A minibinder against PqqD from Gloeobacter kilaueensis

The starting design is a 90-residue minibinder directed at coenzyme PQQ synthesis protein D (PqqD) of Gloeobacter kilaueensis. All structures and binding effects described here are model predictions, and experiments might show something different.

Target sequence: MNIAKMSSSEGPAFTIAADVLYRQVGDEAILLHASTGNYYALNETAIYLWEGLCSGQPQAGVERVLAEYEVEPEQLERDLQAMLCELTARGILVPRS

Starting binder sequence: SNNTYRKGDEKQKVEFAPLAVPDIPEGRRLKREFKRTYAEYQEAVAKLRPGDKETERKIERLLEELMDILSQALRVFSRERAKERARRNQ

Predicted complex (target, then binder):
């Protein structure tokens, strides 16, 4: 399974924009979209979700959060969907047809 | 009652947020260094041919430099955010 198939059924696939740079330092991370010059900060839970997306296994990121944090799985899934929407709107994730 | 994730006494939620690298000499230097280094990286990638080990090593060095610049940018942001919080408490 890869990041291009990030749905529960037959939804659209995504890929990470080629000019995205990412670096983790401790429990924080920075993401740079080089073509826009826009920087972003990620906290630990966002890092787990992002790394799952990069590995093509978004549910692995969800499982990492659930292993360390008390949160309703449905709430975490909604937060993942919100993050996907924002990443797409900012051009960091690019849908594949 | 809120969408807070709990880990012991700590509370967190998924945070993915825009980051403005501070407009101070260190931040301006990092922006310049990134721009220059990224241009060199793009040029090296465009020139790369199979078996060109010199260019491959250059690409690896440039990537390491880019990652170090990102690490420095994150540290600058974290430091300046901490200063801002301290000012608000005064």
């Amino acid at each position: 399974m890869n990041i291009a198939k990030m749905s529960s059924s037959e939804g659209p696939a995504f890929t990470i924009a080629a000019d995205v740079l990412y670096r983790q330092v401790g429990d924080e991370a920075i993401l740079l979209h080089a073509s826009t010059g826009n920087y972003y900060a990620l906290n630990e839970t966002a890092i787990y979700l992002w790394e799952g997306l990069c590995s093509g296994q978004p549910q692995a990121g969800v499982e990492r959060v659930l292993a360390e944090y008390e949160v309703e799985p449905e709430q975490l899934e909604r937060d993942l969907q919100a993050m996907l929407c924002e990443l797409t709107a900012r051009g960091i994730l690019v849908p594949r047809s | 009652s809120n969408n807070t994730y709990r880990k012991g006494d700590e509370k967190q939620k998924v945070e993915f947020a825009p980051l403005a690298v501070p407009d101070i000499p260190e931040g301006r230097r990092l922006k310049r260094e990134f721009k220059r280094t990224y241009a060199e990286y793009q040029e090296a990638v465009a020139k790369l041919r199979p078996g060109d080990k010199e260019t491959e090593r250059k690409i690896e060095r440039l990537l390491e430099e880019l990652m170090d610049i990102l690490s420095q940018a994150l540290r600058v942001f974290s430091r300046e955010r901490a200063k801002e919080r301290a000012r608000r408490n005064q």

The binder meets the target with an extended N-terminal segment and two helices. Binder Y5 lies among target T45, V65, Y69, V71 and L76, and binder K7 pairs with target E44 and E68. The chain then follows target N43, A41 and Y39 through backbone hydrogen bonds, placing binder F16 in a largely hydrophobic pocket around target L42, M83 and L87. The helices cover the target's sheet near L21, I30 and L32. Each design below alters the working design, the best so far, and is compared with it.

1. With F16H and L19M, predicted binding is weaker. In the binder's short strand, H16 keeps target L42, M83 and E86 and gains a backbone hydrogen bond to R90, but loses Y40, L87 and I92. Binder M19 retains the leucine's contacts and adds target A41. A polar ring in a greasy pocket is the likelier cost, although the changes are not separated.

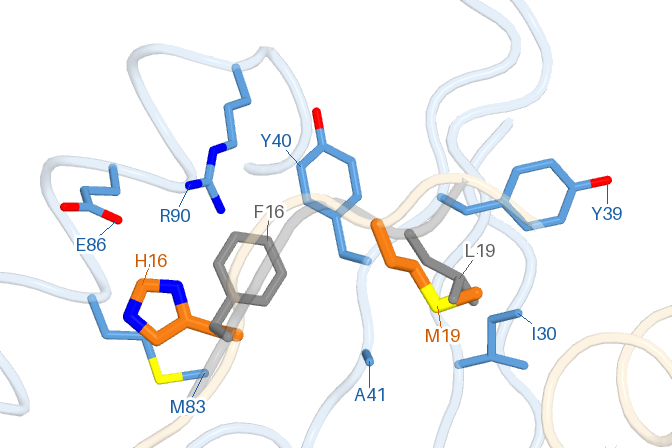
F16H and L19M near target Y39, Y40, M83 and E86, with old side chains gray, new ones orange and target residues blue. Dashes in these pictures mark polar contacts in a single prediction; the description keeps to bonds found in a majority of the models.

2. Q12S, K13R and E15A, all in the binder's N-terminal loop, give a design expected to be a weaker binder. Q12 hydrogen-bonds to target T45 and Y69, whereas the shorter serine merely rests against Y69. Binder R13 loses the backbone bond to target T45, and A15 keeps its bonds to target N43. The thinner network around T45 may explain the result.

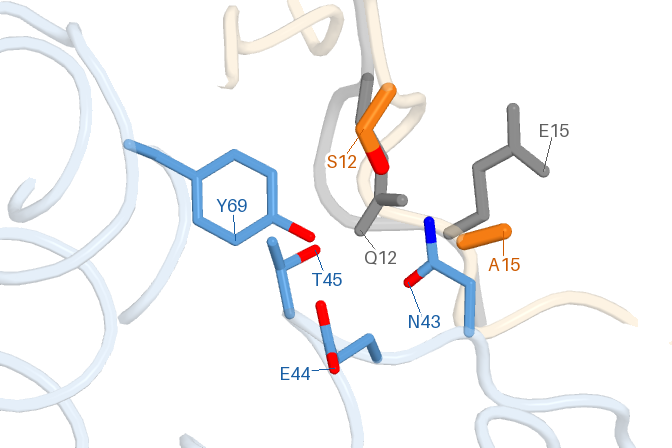
E15A and Q12S beside target N43, T45 and Y69.

3. K7E makes the design less likely to bind, by the model. The lysine's salt bridges to target E44 and E68 and its contact with Y69 disappear, and nearby binder R6 loses its backbone bond to target E70. The new carboxylate is probably repelled by this acidic patch.

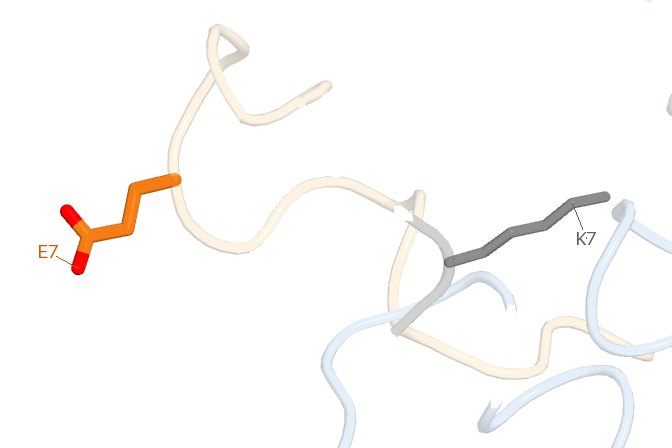
K7E, with the old binder laid onto the new pose and no target residue close enough to be drawn.

4. Predicted binding is stronger with K13P and A73M. Binder P13 preserves the backbone bonds to target N43 and T45 and may stiffen the loop. In the second helix, M73 reaches target Y39, which alanine only grazes, and binder Y5 gains a backbone bond to target E70. Either change could be responsible, and both enter the working design.

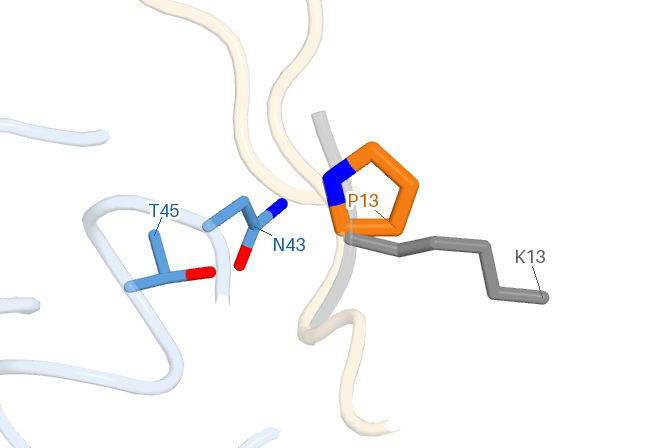
K13P next to target N43 and T45.

5. The combination R6I, K7E and P13T is expected to be a much weaker binder. Binder T13 maintains the backbone bonds, but I6 and E7 find no stable partner, forfeiting the salt bridges to target E70 and E68. Binder Y5 also pulls away from target V65, E70 and V71. Removing positive charge beside these glutamates plausibly loosens the whole segment.

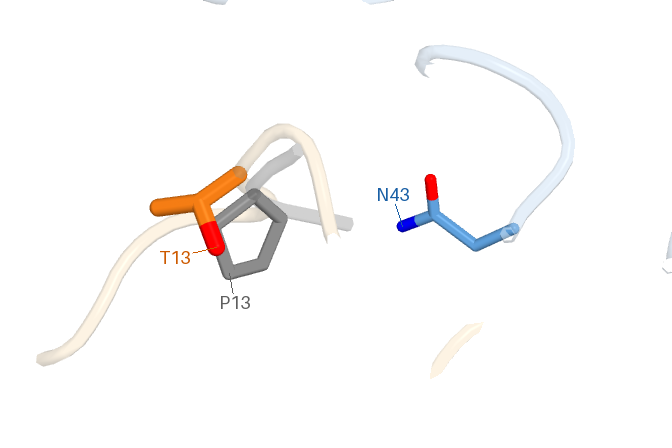
P13T beside target N43.

6. E15K leaves predicted binding about the same, and the working design keeps E15. Both residues lie against target N43 and bond to it through the backbone, which probably explains why reversing the charge matters so little.

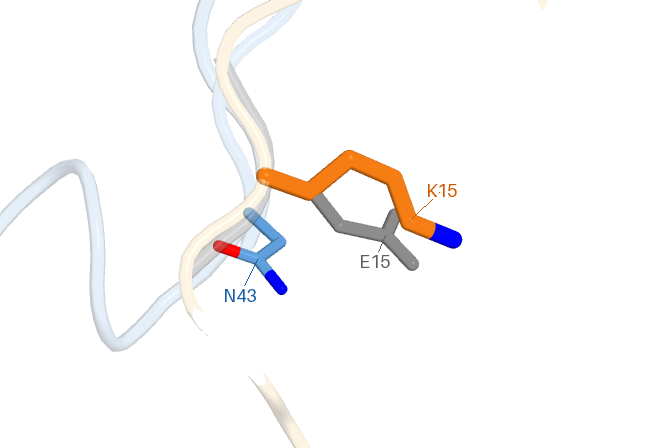
E15K alongside target N43.

7. After Y5K, the design is far less likely to bind, by the model. The tyrosine nestles against target V65, V71 and L76 and hydrogen-bonds to D79, while lysine only brushes E68. Binder R6 and K7 lose their salt bridges too. The ring appears to anchor this loop in a way that a flexible positive side chain cannot, despite the acidic surroundings.

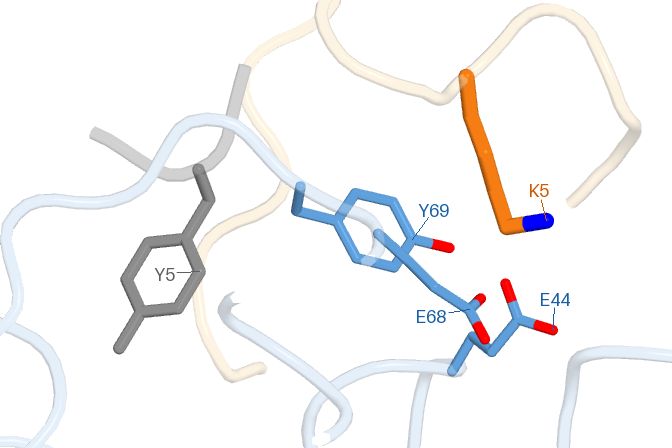
Y5K near target E44, E68 and Y69, with the old binder laid onto the new pose.

8. V14Y, A17V and P18F together make predicted binding much weaker. Binder Y14 extends to target D79 and M83 but gives up the backbone bond to T45, and binder Q12 loses its bonds to target N43 and T45. In the binder's strand, V17 still pairs with target A41, and F18 meets target N38 and Y40. The added bulk may displace the backbone, though no single change can be blamed.

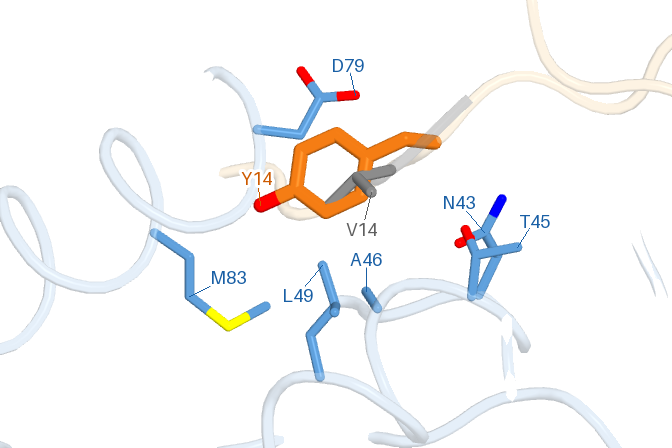
V14Y among target T45, A46, L49, D79 and M83.

9. F16L alone yields a design expected to be a weaker binder. Leucine still contacts target Y40, L42, E86 and L87 but no longer reaches M83, and the distant salt bridge from binder R6 to target E70 is lost. In this design, the smaller side chain may fill the pocket less well.

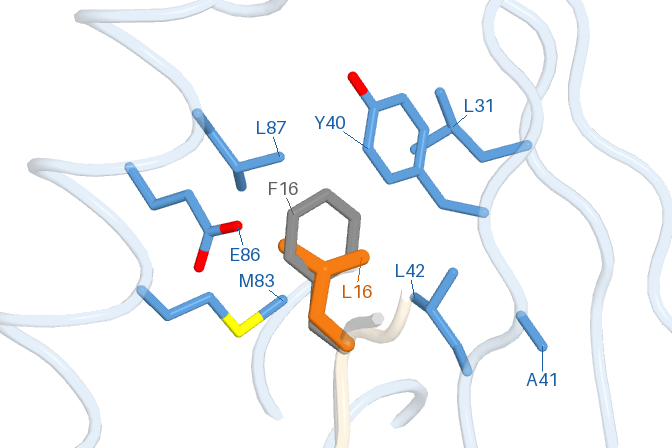
F16L in the pocket lined by target Y40, L42, M83 and L87.

10. With F34P, in the first helix, the design is more likely to bind, by the model. Position 34 keeps target L32 and exchanges L21 for Y39. Elsewhere, binder F16 gains target L31 and I92, and binder P18 gains R90, while the second helix sheds some contacts. Proline usually disturbs a helix, so the benefit may come from a shifted pose more than from the side chain itself. The change is carried forward.

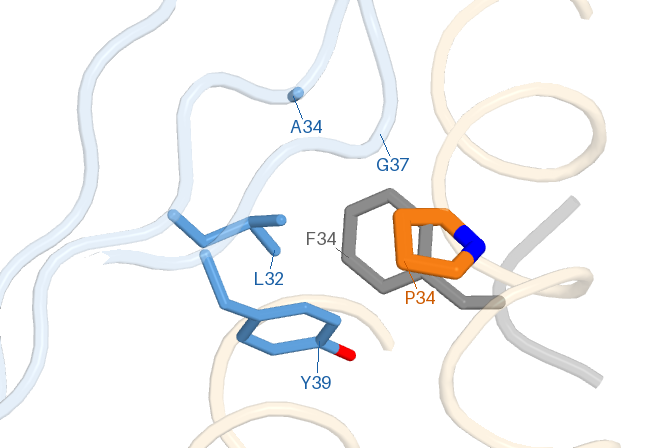
F34P near target L32 and Y39, with the old binder laid onto the new pose.

11. E33A, P34F and F77L make predicted binding stronger again. The restored phenylalanine contacts target L32 and Y39, as the proline does, and neither A33 nor L77 holds steadily to the target. Binder Y38, however, now hydrogen-bonds to the backbone of target A34, S35 and G37. The first helix may be better seated, but the credit cannot be divided. This becomes the working design.

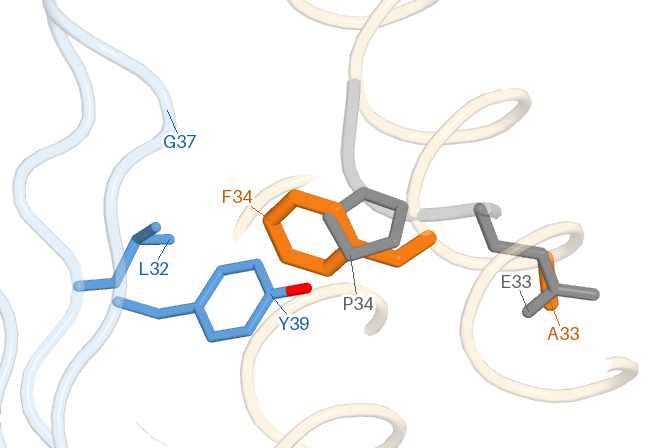
P34F and E33A near target L32, G37 and Y39, with the old binder laid onto the new pose.

12. A design with E15S, F34Y and Y41W is about as likely to bind, by the model, and is not adopted. Binder S15 keeps the backbone bonds to target N43. In the first helix, W41 rests against target A34 as tyrosine does, and the hydroxyl of Y34 adds a bond to the backbone of target G37 without evident benefit.

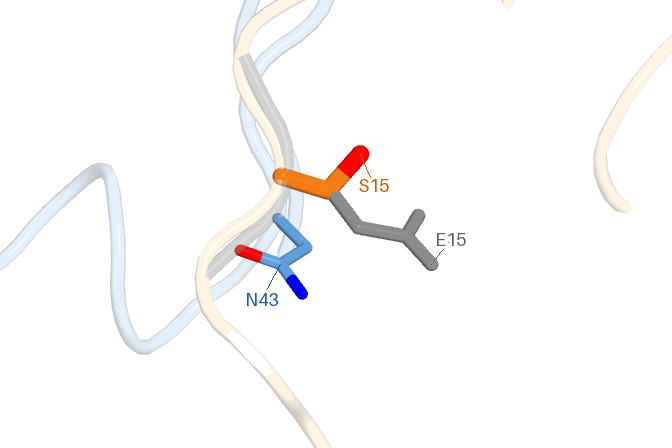
E15S beside target N43.

13. Predicted binding is essentially unchanged by S71N. The serine, in the second helix, only skims target R23, V25 and I30. Asparagine makes firmer contact with V25, while binder F16 loses target L31. The position seems peripheral, and S71 stays.

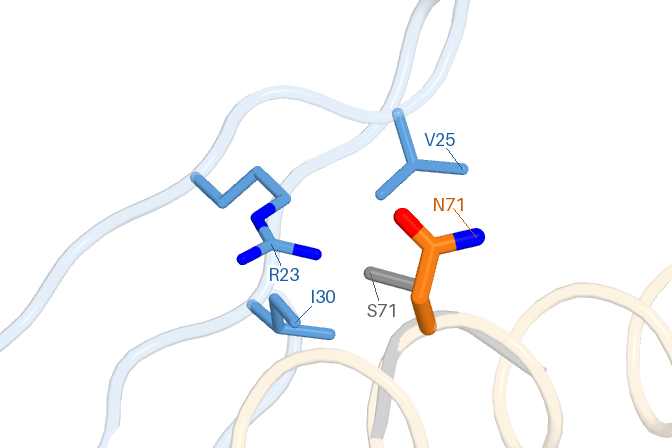
S71N facing target R23, V25 and I30.

14. Y38F, D68R and R75H give a design expected to bind about as well, and none is kept. Binder F38 still lies against the target's A34–G37 loop but lacks the hydroxyl that bonds to it. In the second helix, R68 forfeits the salt bridge to target R23, and H75 largely withdraws from target V25. These contacts, including the Y38 bonds gained in design 11, therefore look dispensable.

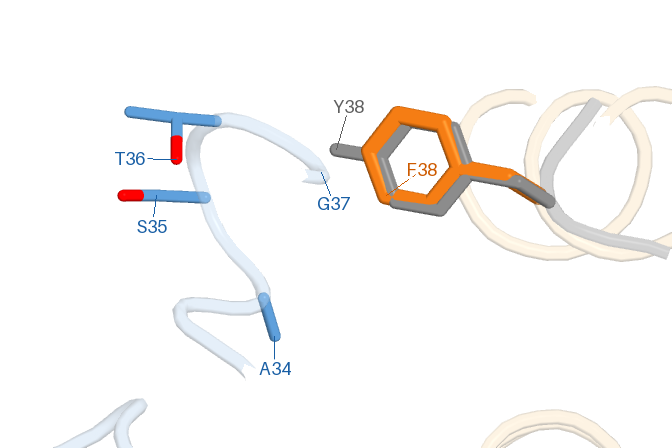
Y38F against target A34, S35, T36 and G37.

15. Q12N, E15M and L74M also leave predicted binding much as it is, so the working design stands. Binder N12 trades a hydrogen bond to target N43 for one to Y69, and M15 preserves the backbone bonds. In the second helix, M74 still covers target V25, E28 and I30, exchanging A29 for A41. Each replacement seems to do roughly its predecessor's job.

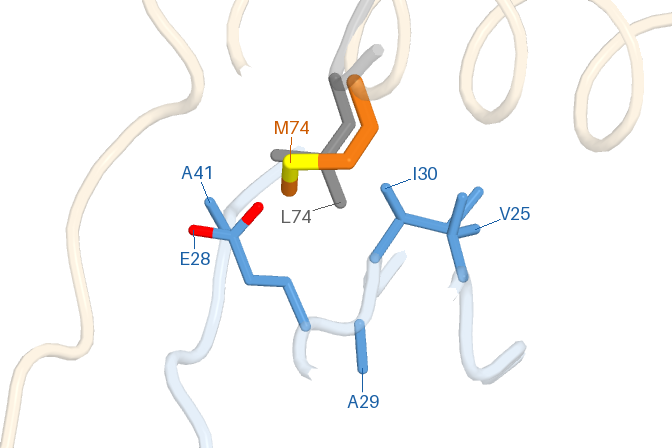
L74M near target V25, E28, I30 and A41.

16. With E15P, A17T and P18A, the design is expected to be a weaker binder. Binder P15 loses the bonds to target N43 and instead touches A46 and L49, while binder Q12 and V14 lose their backbone bonds to target T45. Binder T17 still pairs with target A41, but A18 gives up close contact with target Y40 and R90. Proline has no amide hydrogen to donate, making it a plausible cause of the broken pairing.

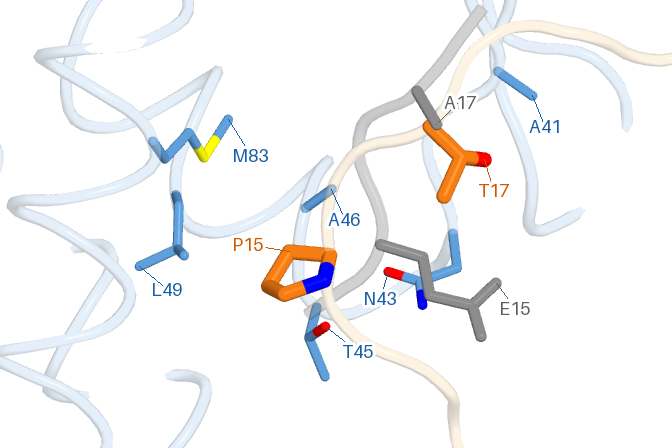
E15P and A17T near target A41, N43, A46 and L49.

17. F16L combined with L63A produces no clear change in predicted binding and is not retained. Binder L16 keeps only target Y40, L42 and L87, and A63, in the second helix, nearly leaves target L21. The contacts do not explain why leucine is tolerated here but not in design 9, so its cost may depend on the rest of the binder.

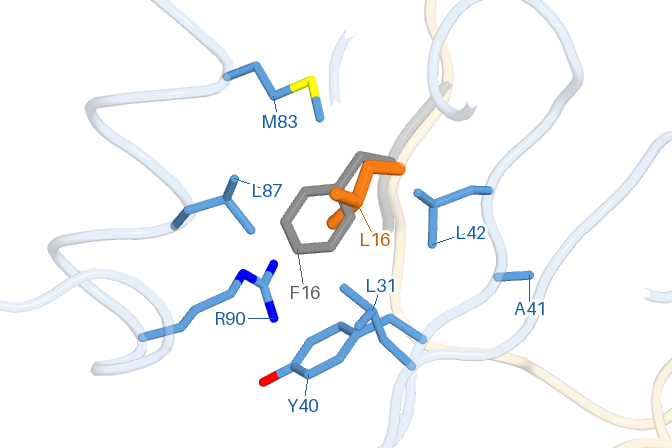
F16L among target L31, Y40, L42, M83 and L87.

18. L74K is neither more nor less likely to bind, by the model, and L74 remains. The lysine's aliphatic stem still covers target V25 and I30, and its amine forms a salt bridge with E28. Binder S78 loses its hydrogen bond to that glutamate, so gain and loss may cancel.

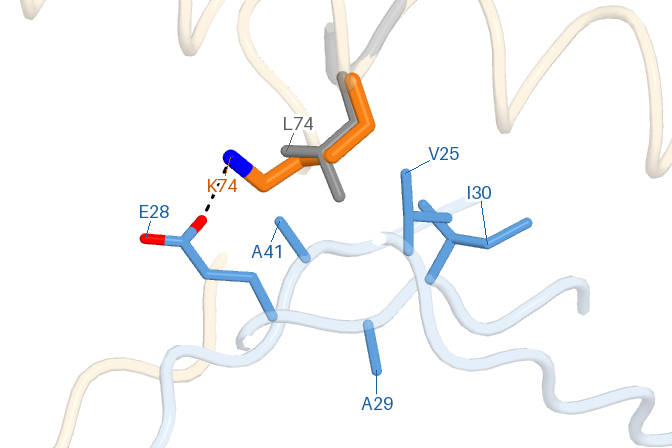
L74K beside target V25, E28 and I30.

19. With F16I and E64N, predicted binding is about the same, and neither is adopted. Binder I16 contacts only target L42 and L87, and N64, in the second helix, loses the salt bridge to target R23. A smaller hydrophobic residue apparently suffices in this background, though the contacts alone would suggest a penalty.

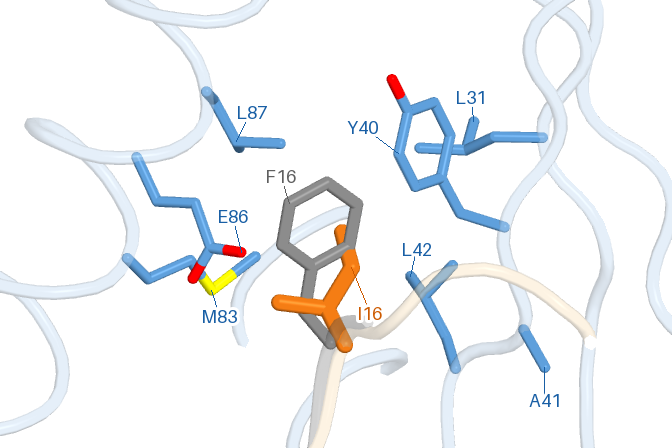
F16I in the pocket around target L42, M83 and L87.

Design 11 is the best overall, differing from the start by K13P, E33A, A73M and F77L. Its predicted binding is far stronger than that of the starting design, and its interface is modelled with confidence.

Final binder sequence: SNNTYRKGDEKQPVEFAPLAVPDIPEGRRLKRAFKRTYAEYQEAVAKLRPGDKETERKIERLLEELMDILSQMLRVLSRERAKERARRNQ

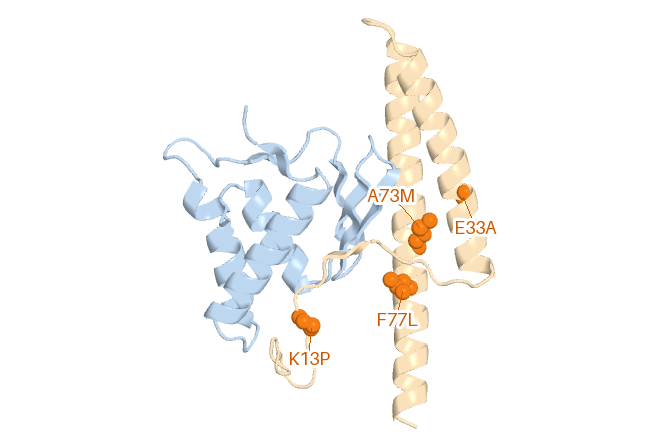
The final complex, with the target pale blue, the binder pale orange and side chains that differ from the start as orange spheres.

The predictions favor, above all, a well-anchored N-terminal segment. Binder position 5 is best served by tyrosine, covering target V65, V71 and L76 and bonding to D79, and positions 6 and 7 by positive residues facing target E70 and E68. Lysine at 5 and glutamate at 7 are to be avoided.

Binder positions 12 to 19 need to preserve their backbone bonds to target T45, N43, A41 and Y39. The favored pattern has an amide side chain at 12, proline at 13, a compact valine at 14 and proline at 18. Position 15 accepts varied side chains, but proline there accompanies weaker predicted binding, as does added bulk at 14, 17 and 18 together. Position 16 calls for a hydrophobic residue against target L42 and L87. Phenylalanine is the safest choice, since leucine and isoleucine pass only in the later background and histidine appears in a design predicted to be weaker.

On the helices, the predictions favor nonpolar cover of target I30, L32 and Y39, supplied by binder F34, M67, L70, M73 and L74. The surrounding polar contacts, including those to target R23 and E28, can be exchanged or lost with little predicted effect.